The site on 30S ribosomal protein S17 from Katanobacteria poses a mixed chemical problem. Its strands and loops present leucine, isoleucine, valine and threonine side chains among lysines, an arginine and glutamates, so a binder must cover a nonpolar surface while leaving the neighbouring charges either paired or in water. The binder considered here is a nanobody of 124 residues. All structures and outcomes below are computed predictions, and none has been tested experimentally.

Target sequence: MEKKTIKGKVVSTKMKNTAVLEIAIERRHPVYGKRYTKYTRIKAENLIKAKLGDMVLAVETRPLSRSKRHLITKII

Starting nanobody: EVQLVESGGGLVQPGGSLRLSCAASGRDFDPLVSGWYRQAPGKGRELVAGISYDGDNKGYADSVKGRFTISRDNAKNTLYLQMNSLRPEDTAVYYCAFRALVRGGSSWGYEKYWGQGTLVTVSS

Here is the predicted structure of the unmutated complex.
């Protein structure tokens, strides 16, 4: 099976071994049908010490904690 | 099953150097990210260094930056940690860790693998 890779921007590294990533999600308005971009934040394990402002690739993992379900694999 | 074998620990004087190795073996796994952790007596396990699969992205704890170098040899599935200018506070059990996709039946699972640890003692 293929792995799911997402692209995001590091917006926080204050937590131990963890980065907060900002992800752009394309959505469609349920009534009007017009496309728009929603930004959401996820927590990812940051083994490679990506820094604030970096664009990164991450993969979805089994839950590493209550709120952490991603692993950073590369800095773009 | 994936197996990790660590080596290269030992007793060294302050200012000395050691090179740790971690050989990974097993079938049907795809390593994504690897790293070294350490655990000093009475303390929690801390991330020392991490490296992306292609080796292009490396990160270090502030306490070891400039002294330690992480590297990997993907043909040998081996992770290295070169430790220079060692200090007594570097004394710890060092663990390697691999984060990998592992084939299981008809799909891939995501797994975190640890080695058994290798002791590094920095003392006069």
């Amino acid at each position: 099976m293929e792995k799911k890779t997402i692209k995001g921007k590091v917006v926080s590294t204050k937590m131990k071994n963890t980065a907060v990533l900002e992800i752009a999600i394309e959505r469609r308005h349920p009534v009007y049908g017009k496309r728009y971009t929603k930004y959401t934040r996820i927590k990812a394990e940051n083994l490679i010490k990506a820094k604030l402002g970096d664009m990164v690739l991450a993969v979805e993992t089994r839950p590493l904690s209550r709120s952490k379900r991603h692993l950073i694999t590369k800095i773009i | 099953e994936v197996q990790l074998v660590e080596s290269g620990g030992g007793l060294v004087q302050p200012g000395g150097s050691l090179r740790l190795s971690c050989a990974a073996s097993g079938r049907d796994f795809d390593p994504l990210v690897s790293g070294w952790y350490r655990q000093a007596p009475g303390k929690g396990r801390e991330l020392v260094a991490g490296i992306s699969y292609d080796g292009d992205n490396k990160g270090y704890a502030d306490s070891v930056k400039g002294r330690f170098t992480i590297s990997r040899d993907n043909a040998k599935n081996t992770l290295y940690l070169q430790m220079n200018s060692l200090r007594p506070e570097d004394t710890a059990v060092y663990y390697c860790a691999f984060r990998a996709l592992v084939r299981g039946g008809s799909s891939w699972g995501y797994e975190k693998y640890w080695g058994q640890g290798t002791l590094v003692t920095v003392s006069s």

Residues are numbered sequentially along each chain, without an antibody numbering scheme. In the starting model, L32 and V33 of CDR1 rest against target T73, and V33 also meets target L47. The nanobody's own L47, in the framework, lies against target N17 and L47. In CDR2, D54 and D56 form salt bridges with target K74, while N57 contacts target I48 and I75 and hydrogen bonds to the I75 backbone. In CDR3, R99 pairs with target E45, and L101, W108 and Y110 together cover target M1, K3, T61 and L71.

Each variant is built from and compared with the reference, the best design up to that point. Its changes are kept only if it improves on that reference.

## V33K and G50I

Combining V33K with G50I gives a far poorer predicted binder, for which no reliable pose emerges. In the reference, V33 lies against target L47 and T73, and G50 of CDR2 only grazes target L47 and I48. Lysine may put a charge on a nonpolar patch, and isoleucine may lack room, but the two effects cannot be separated.

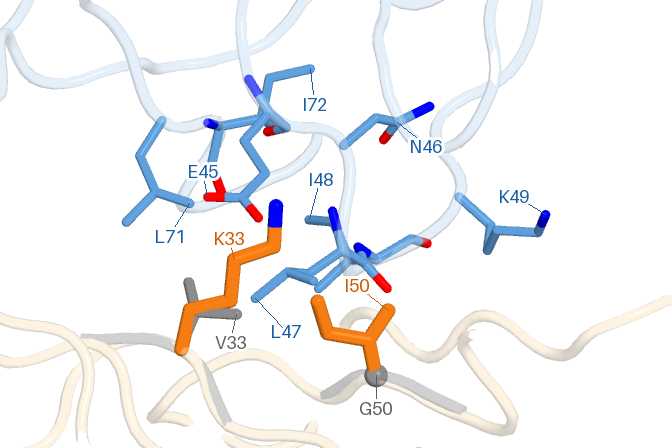
V33K and G50I overlaid on the earlier pose near target L47, I48 and L71, with old side chains gray, new ones orange and target residues blue. Only one of the repeated predictions is pictured each time, with dashes for its possible hydrogen bonds; the text goes by what most predictions agree on, which may be fewer bonds.

## N57K

N57K is strongly disfavored by the calculation, and the nanobody's placement becomes uncertain. The original asparagine fits against target I48 and I75 while hydrogen bonding to the I75 backbone. A longer, positively charged side chain probably cannot reproduce this arrangement, particularly with target K74 nearby.

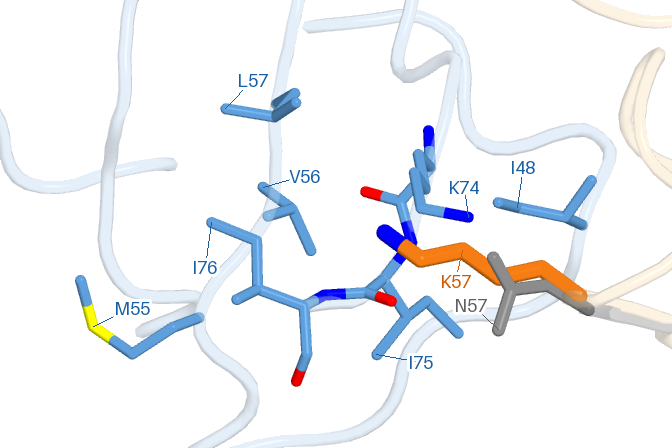
N57K overlaid on the earlier pose, with target I48, K74 and I75.

## G104R

G104R is predicted to boost binding, and this variant becomes the reference. Neither glycine nor arginine at this CDR3 position makes a persistent contact with the target, so the contacts do not explain the gain. Replacing glycine could restrict the loop's flexibility, although that is conjecture.

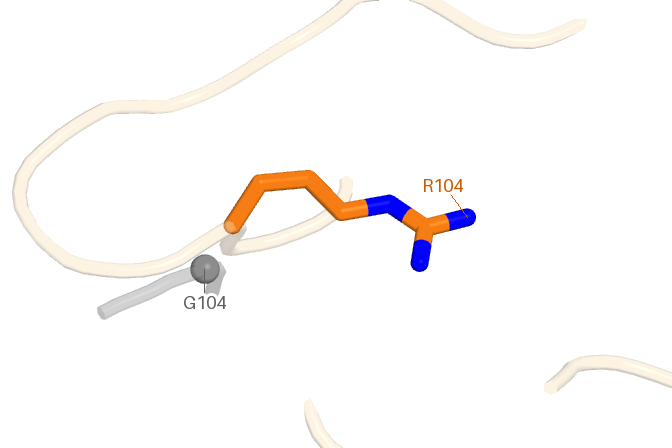
G104R, with no target residue close enough to be drawn.

## D30M and S52N

Together, D30M and S52N are predicted to diminish binding sharply, leaving no well-defined complex. D30 in CDR1 has no regular partner in the reference, whereas S52 in CDR2 lightly brushes target I48 and T73. The larger asparagine might crowd that spot, but removing a negative charge from a binder facing several lysines could also matter.

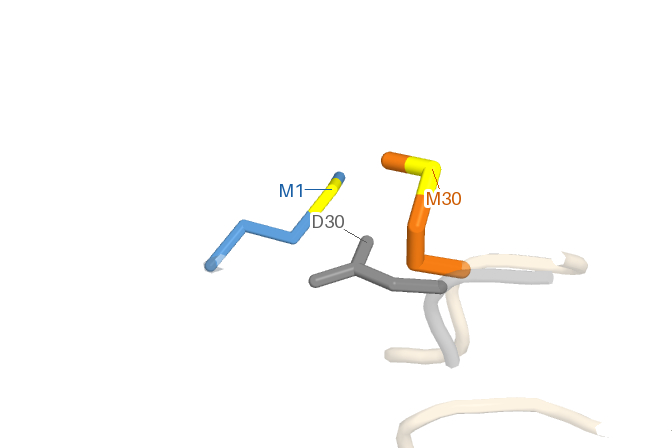
D30M overlaid on the earlier pose, with target M1.

## G50W and N57R

The variant carrying G50W and N57R is a much poorer predicted binder and cannot be placed with confidence. Tryptophan introduces a large ring where glycine just reaches target L47 and I48. Arginine replaces the asparagine that contacts target I48, K74 and I75 and bonds to the I75 backbone. By analogy with N57K, the long cation alone might account for the loss, so the cost of tryptophan is unknown.

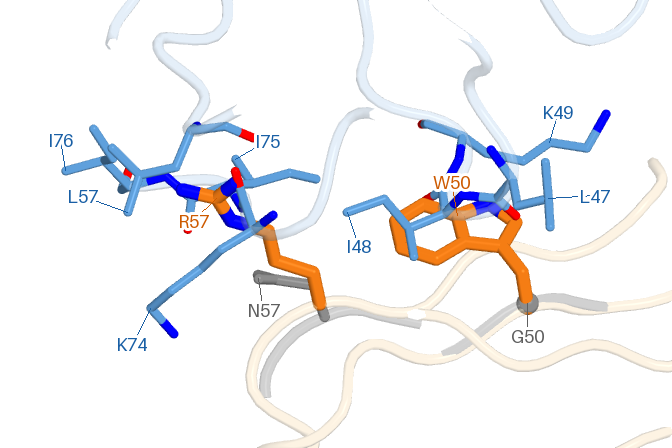
G50W and N57R overlaid on the earlier pose, with target L47, I48, K74 and I75.

## D30I and N57S

The calculation heavily disfavors D30I with N57S and finds no dependable binding geometry. Serine is neutral and can hydrogen bond, but it may be too short to replace asparagine against target I48 and I75. D30 has no stable contact to lose, yet a contribution from the isoleucine cannot be excluded.

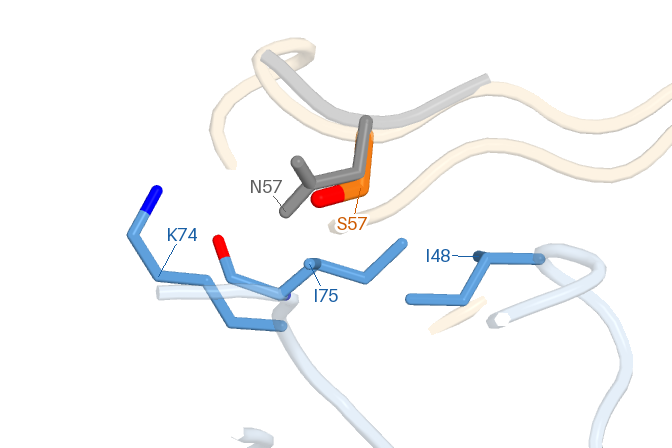
N57S overlaid on the earlier pose, with target I48, K74 and I75.

## D30I and R99A

Pairing D30I with R99A greatly diminishes predicted binding, again without a trustworthy pose. In the reference, R99 forms a salt bridge with target E45 and lies along target L47 and L71. Alanine offers neither that charge nor that reach. However, every variant so far that replaces D30 has fared badly, always alongside another change, so both positions remain suspect.

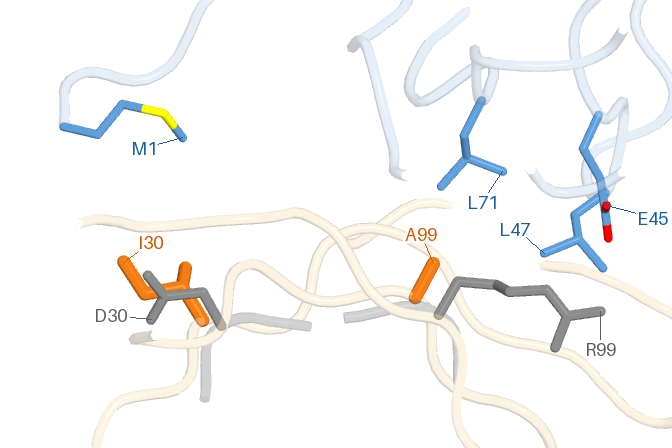
D30I and R99A, with target M1, E45, L47 and L71.

## G109E and Y110V

G109E with Y110V yields a better predicted binder, and both CDR3 changes join G104R in the reference. Where glycine had no lasting contact, E109 forms a salt bridge with target K3. V110 gives up the tyrosine's hydrogen bond to target E45 but keeps its contact with T61 and adds one with K3. Elsewhere, binder L101 gains target M1 and binder V33 leaves target L71. Closer engagement around K3 plausibly helps, though neither change can be credited alone.

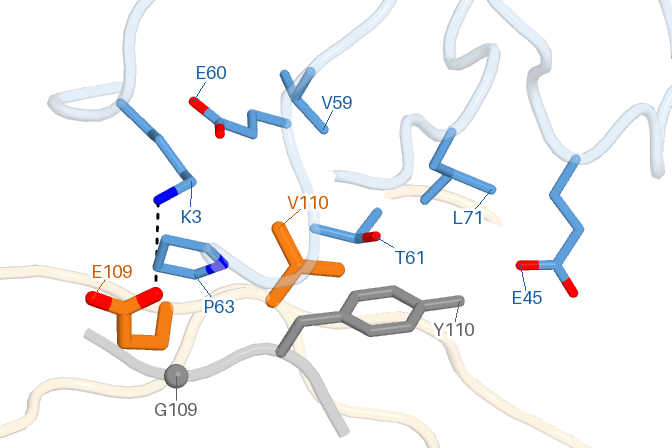
G109E and Y110V, with target K3, E45 and T61.

## R99A

On its own, R99A is disfavored by the calculation. Alanine still touches target L71, but the salt bridge to target E45 disappears. The interface adjusts: binder Y37 hydrogen bonds to E45 and meets target L47, and binder L47 trades its packing against target N17 for a backbone hydrogen bond. Meanwhile L32 loses target L71 and V33 loses target T73. The new contacts apparently do not repay the lost ion pair and looser CDR1 packing.

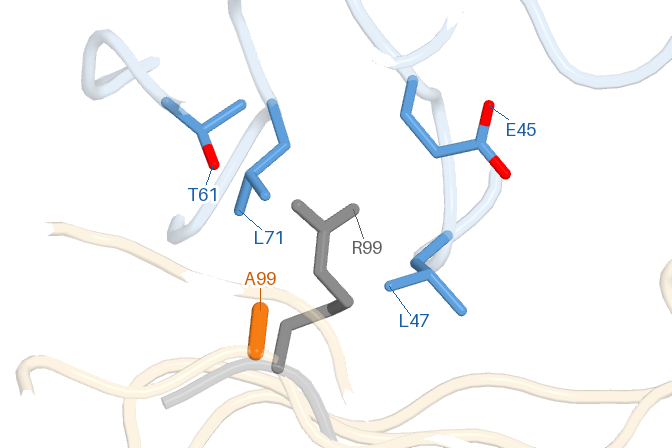
R99A, with target E45, L47, T61 and L71.

## I51G and R99I

With I51G and R99I, the nanobody is a far poorer predicted binder. Like alanine, I99 retains target L71 and forfeits the salt bridge, and binder Y37 again bonds to target E45. Position 51 in CDR2 makes only marginal target contact before or after. Its isoleucine may instead support the nanobody's fold, which glycine would loosen, but the contacts alone do not explain the size of the loss.

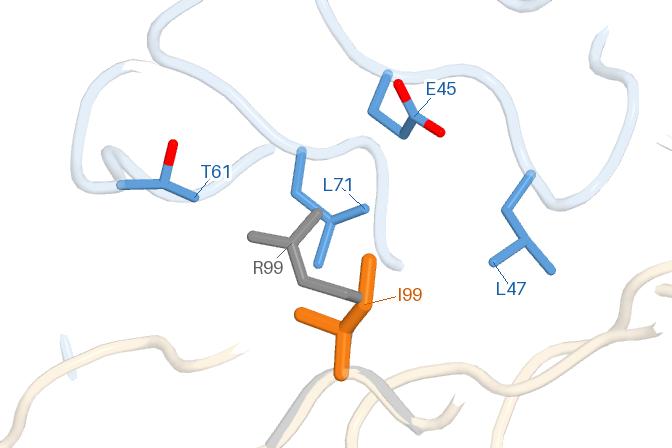
R99I, with target E45, L47, T61 and L71.

## S107R

S107R is predicted to diminish binding. Neither side chain holds on to the target, but two CDR3 neighbours lose their partners: L101 leaves target M1, and E109 no longer pairs with target K3. The effect seems indirect, perhaps a shift in the loop or an unwelcome positive charge near the target's basic amino terminus.

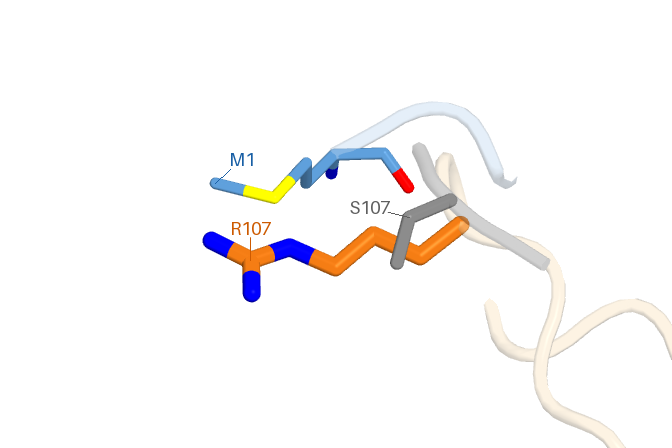
S107R, with target M1.

## E109V

E109V leaves predicted binding essentially unchanged, so the reference keeps its glutamate. Valine loses the salt bridge to target K3 and finds no regular partner, while binder W108 gains contact with target M1. This ion pair therefore seems dispensable or easily compensated, as exposed salt bridges often are. The earlier gain from G109E and Y110V need not have come from the added charge.

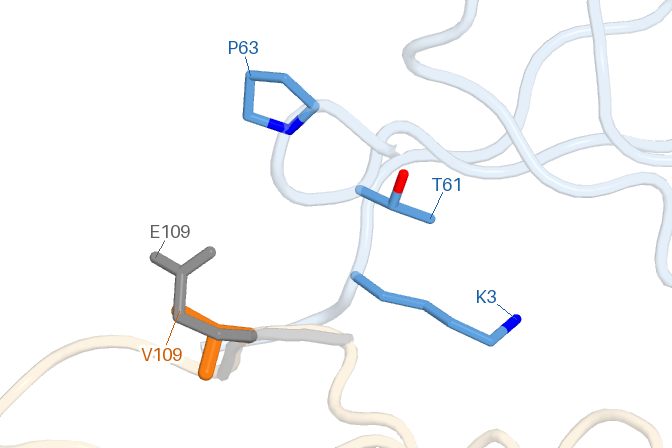
E109V, with target K3, T61 and P63.

## L32Y and S52V

L32Y combined with S52V is strongly disfavored, and the calculation settles on no convincing complex. L32 in the reference nestles against target M1, L71 and T73, while S52 skims target I48 and T73. Both replacements add bulk near T73, and valine also removes a hydroxyl. Crowding is a reasonable inference, although either position could be responsible.

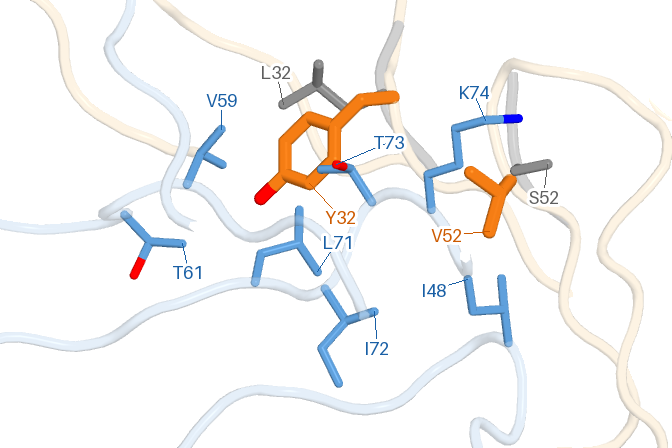
L32Y and S52V overlaid on the earlier pose, with target I48, L71 and T73.

## G59F and L101K

Introducing G59F and L101K makes a much poorer predicted binder whose orientation is unresolved. G59 in CDR2 only just reaches target I48 and K49, and a phenyl ring may not fit there. L101 lies against target M1 and K3, where lysine would bring like charges together. Either problem could disrupt the interface.

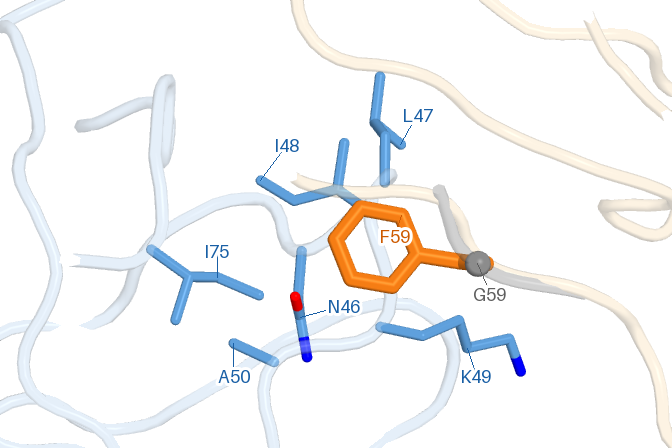
G59F overlaid on the earlier pose, with target L47, I48 and K49.

## N57Q and G59S

Predicted binding diminishes with N57Q and G59S. Glutamine preserves the contact and backbone hydrogen bond with target I75 but loses target I48. S59 meets target I48 and K49 and bonds to the backbone of target L47. Binder Y60 adds a backbone hydrogen bond with K49, while L32 loses target T73. Extra hydrogen bonds thus do not guarantee a gain, possibly because they only replace bonds to water while the longer amide fits less well.

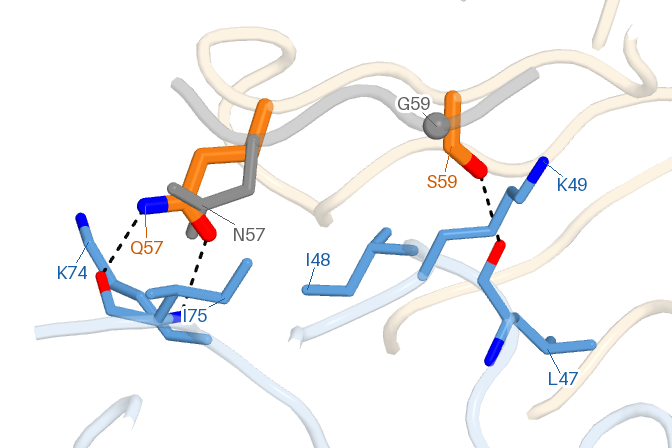
N57Q and G59S, with target L47, I48, K49 and I75.

## D54F

The D54F variant is a poorer predicted binder. Aspartate forms a salt bridge with target K74, whereas phenylalanine finds no consistent contact, and binder L32 also slips away from target L71 and T73. A carboxylate suits the neighbouring lysine, and that pairing may help keep CDR1 seated as well.

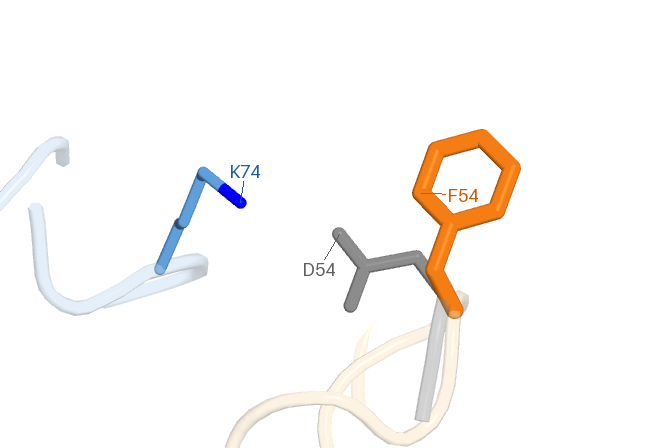
D54F, with target K74.

## D56S and K112R

The calculation is largely indifferent to D56S with K112R, and neither change is kept. S56 reduces a salt bridge with target K74 to a glancing contact. In CDR3, R112 preserves the lysine's salt bridge to target E45 and also reaches target L64, while binder R45 gains a backbone hydrogen bond with target K16. Either D56 matters little while D54 remains, or gains and losses cancel.

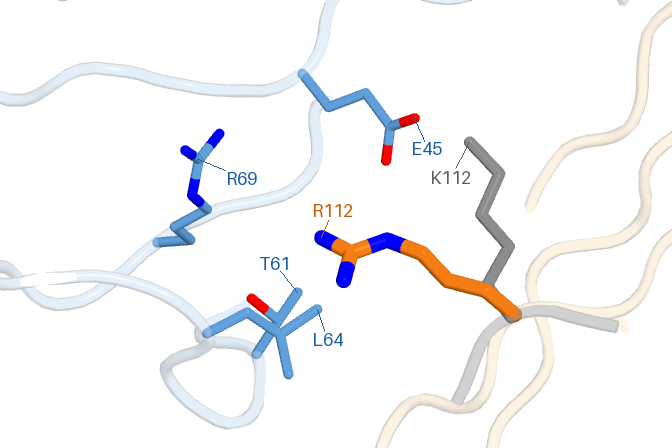
K112R, with target E45, T61, L64 and R69.

## R99H and L101F

R99H together with L101F is favored by the calculation, and both enter the reference. Histidine keeps contact with target L71 but gives up the salt bridge to E45. Phenylalanine stays against target K3 and exchanges M1 for V59, a nonpolar strand residue well suited to an aromatic ring. Target K3 now pairs with binder D30 instead of E109 and also meets W108. In CDR1, V33 takes over target L71 from L32 and loses T73. Better packing around K3 and V59 may outweigh the lost E45 pairing, but neither change is tested alone.

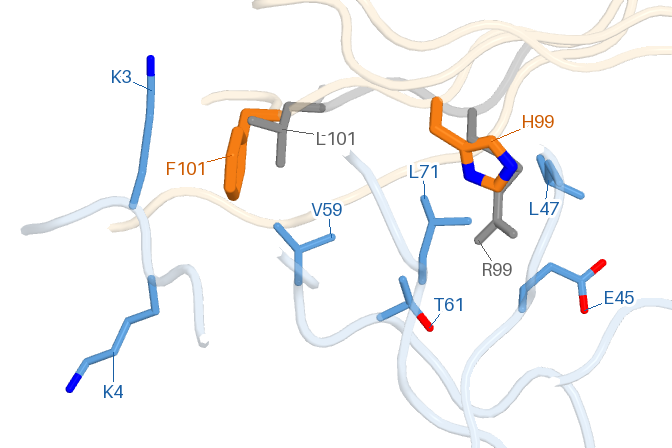
R99H and L101F, with target K3, E45, V59 and L71.

## The resulting interface

The best design overall carries R99H, L101F, G104R, G109E and Y110V. It is a far better predicted binder than the starting nanobody, and its interface is modelled with confidence.

Final nanobody: EVQLVESGGGLVQPGGSLRLSCAASGRDFDPLVSGWYRQAPGKGRELVAGISYDGDNKGYADSVKGRFTISRDNAKNTLYLQMNSLRPEDTAVYYCAFHAFVRRGSSWEVEKYWGQGTLVTVSS

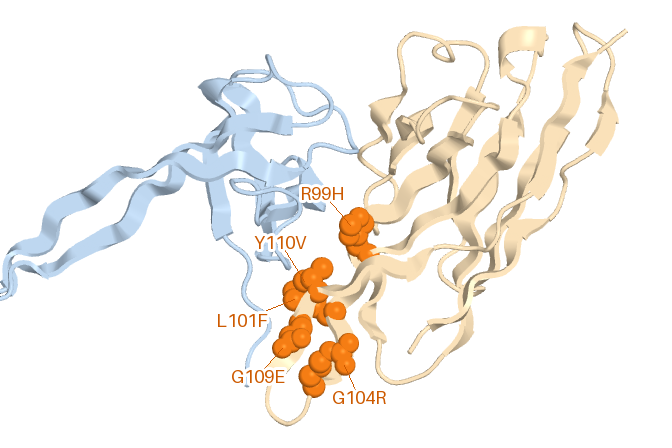
The whole final complex, with the target pale blue, the binder pale orange and side chains that differ from the start as orange spheres.

The predictions favor a binder that covers the target's nonpolar residues with moderately sized side chains: L32 and V33 over target T73, L47 and L71, and framework L47 against target N17 and L47. In CDR3, the preferred combination places H99 on target L71, an aromatic F101 and W108 against target K3, and a compact V110 on target V59 and T61. Position 99 fares worse as alanine than as arginine, although its salt bridge can be spared in the H99 and F101 combination. At position 57, asparagine joins packing on target I48 and I75 to a backbone hydrogen bond, and every variant replacing it is disfavored.

Around these contacts, the predictions favor acidic residues facing the target's cations: D54 with K74, D30 with K3 and E111 with R62. Of these, only D54 is supported by a single change. R104 is also favored, for unclear reasons, despite ending up near the like charge of target R62. The changes to avoid are a long cation at position 57, arginine at 107 and loss of the acid at 54. On the less certain evidence of paired changes, the predictions also favor keeping lysine out of positions 33 and 101, retaining L32 and I51, and leaving positions 50, 52 and 59 small.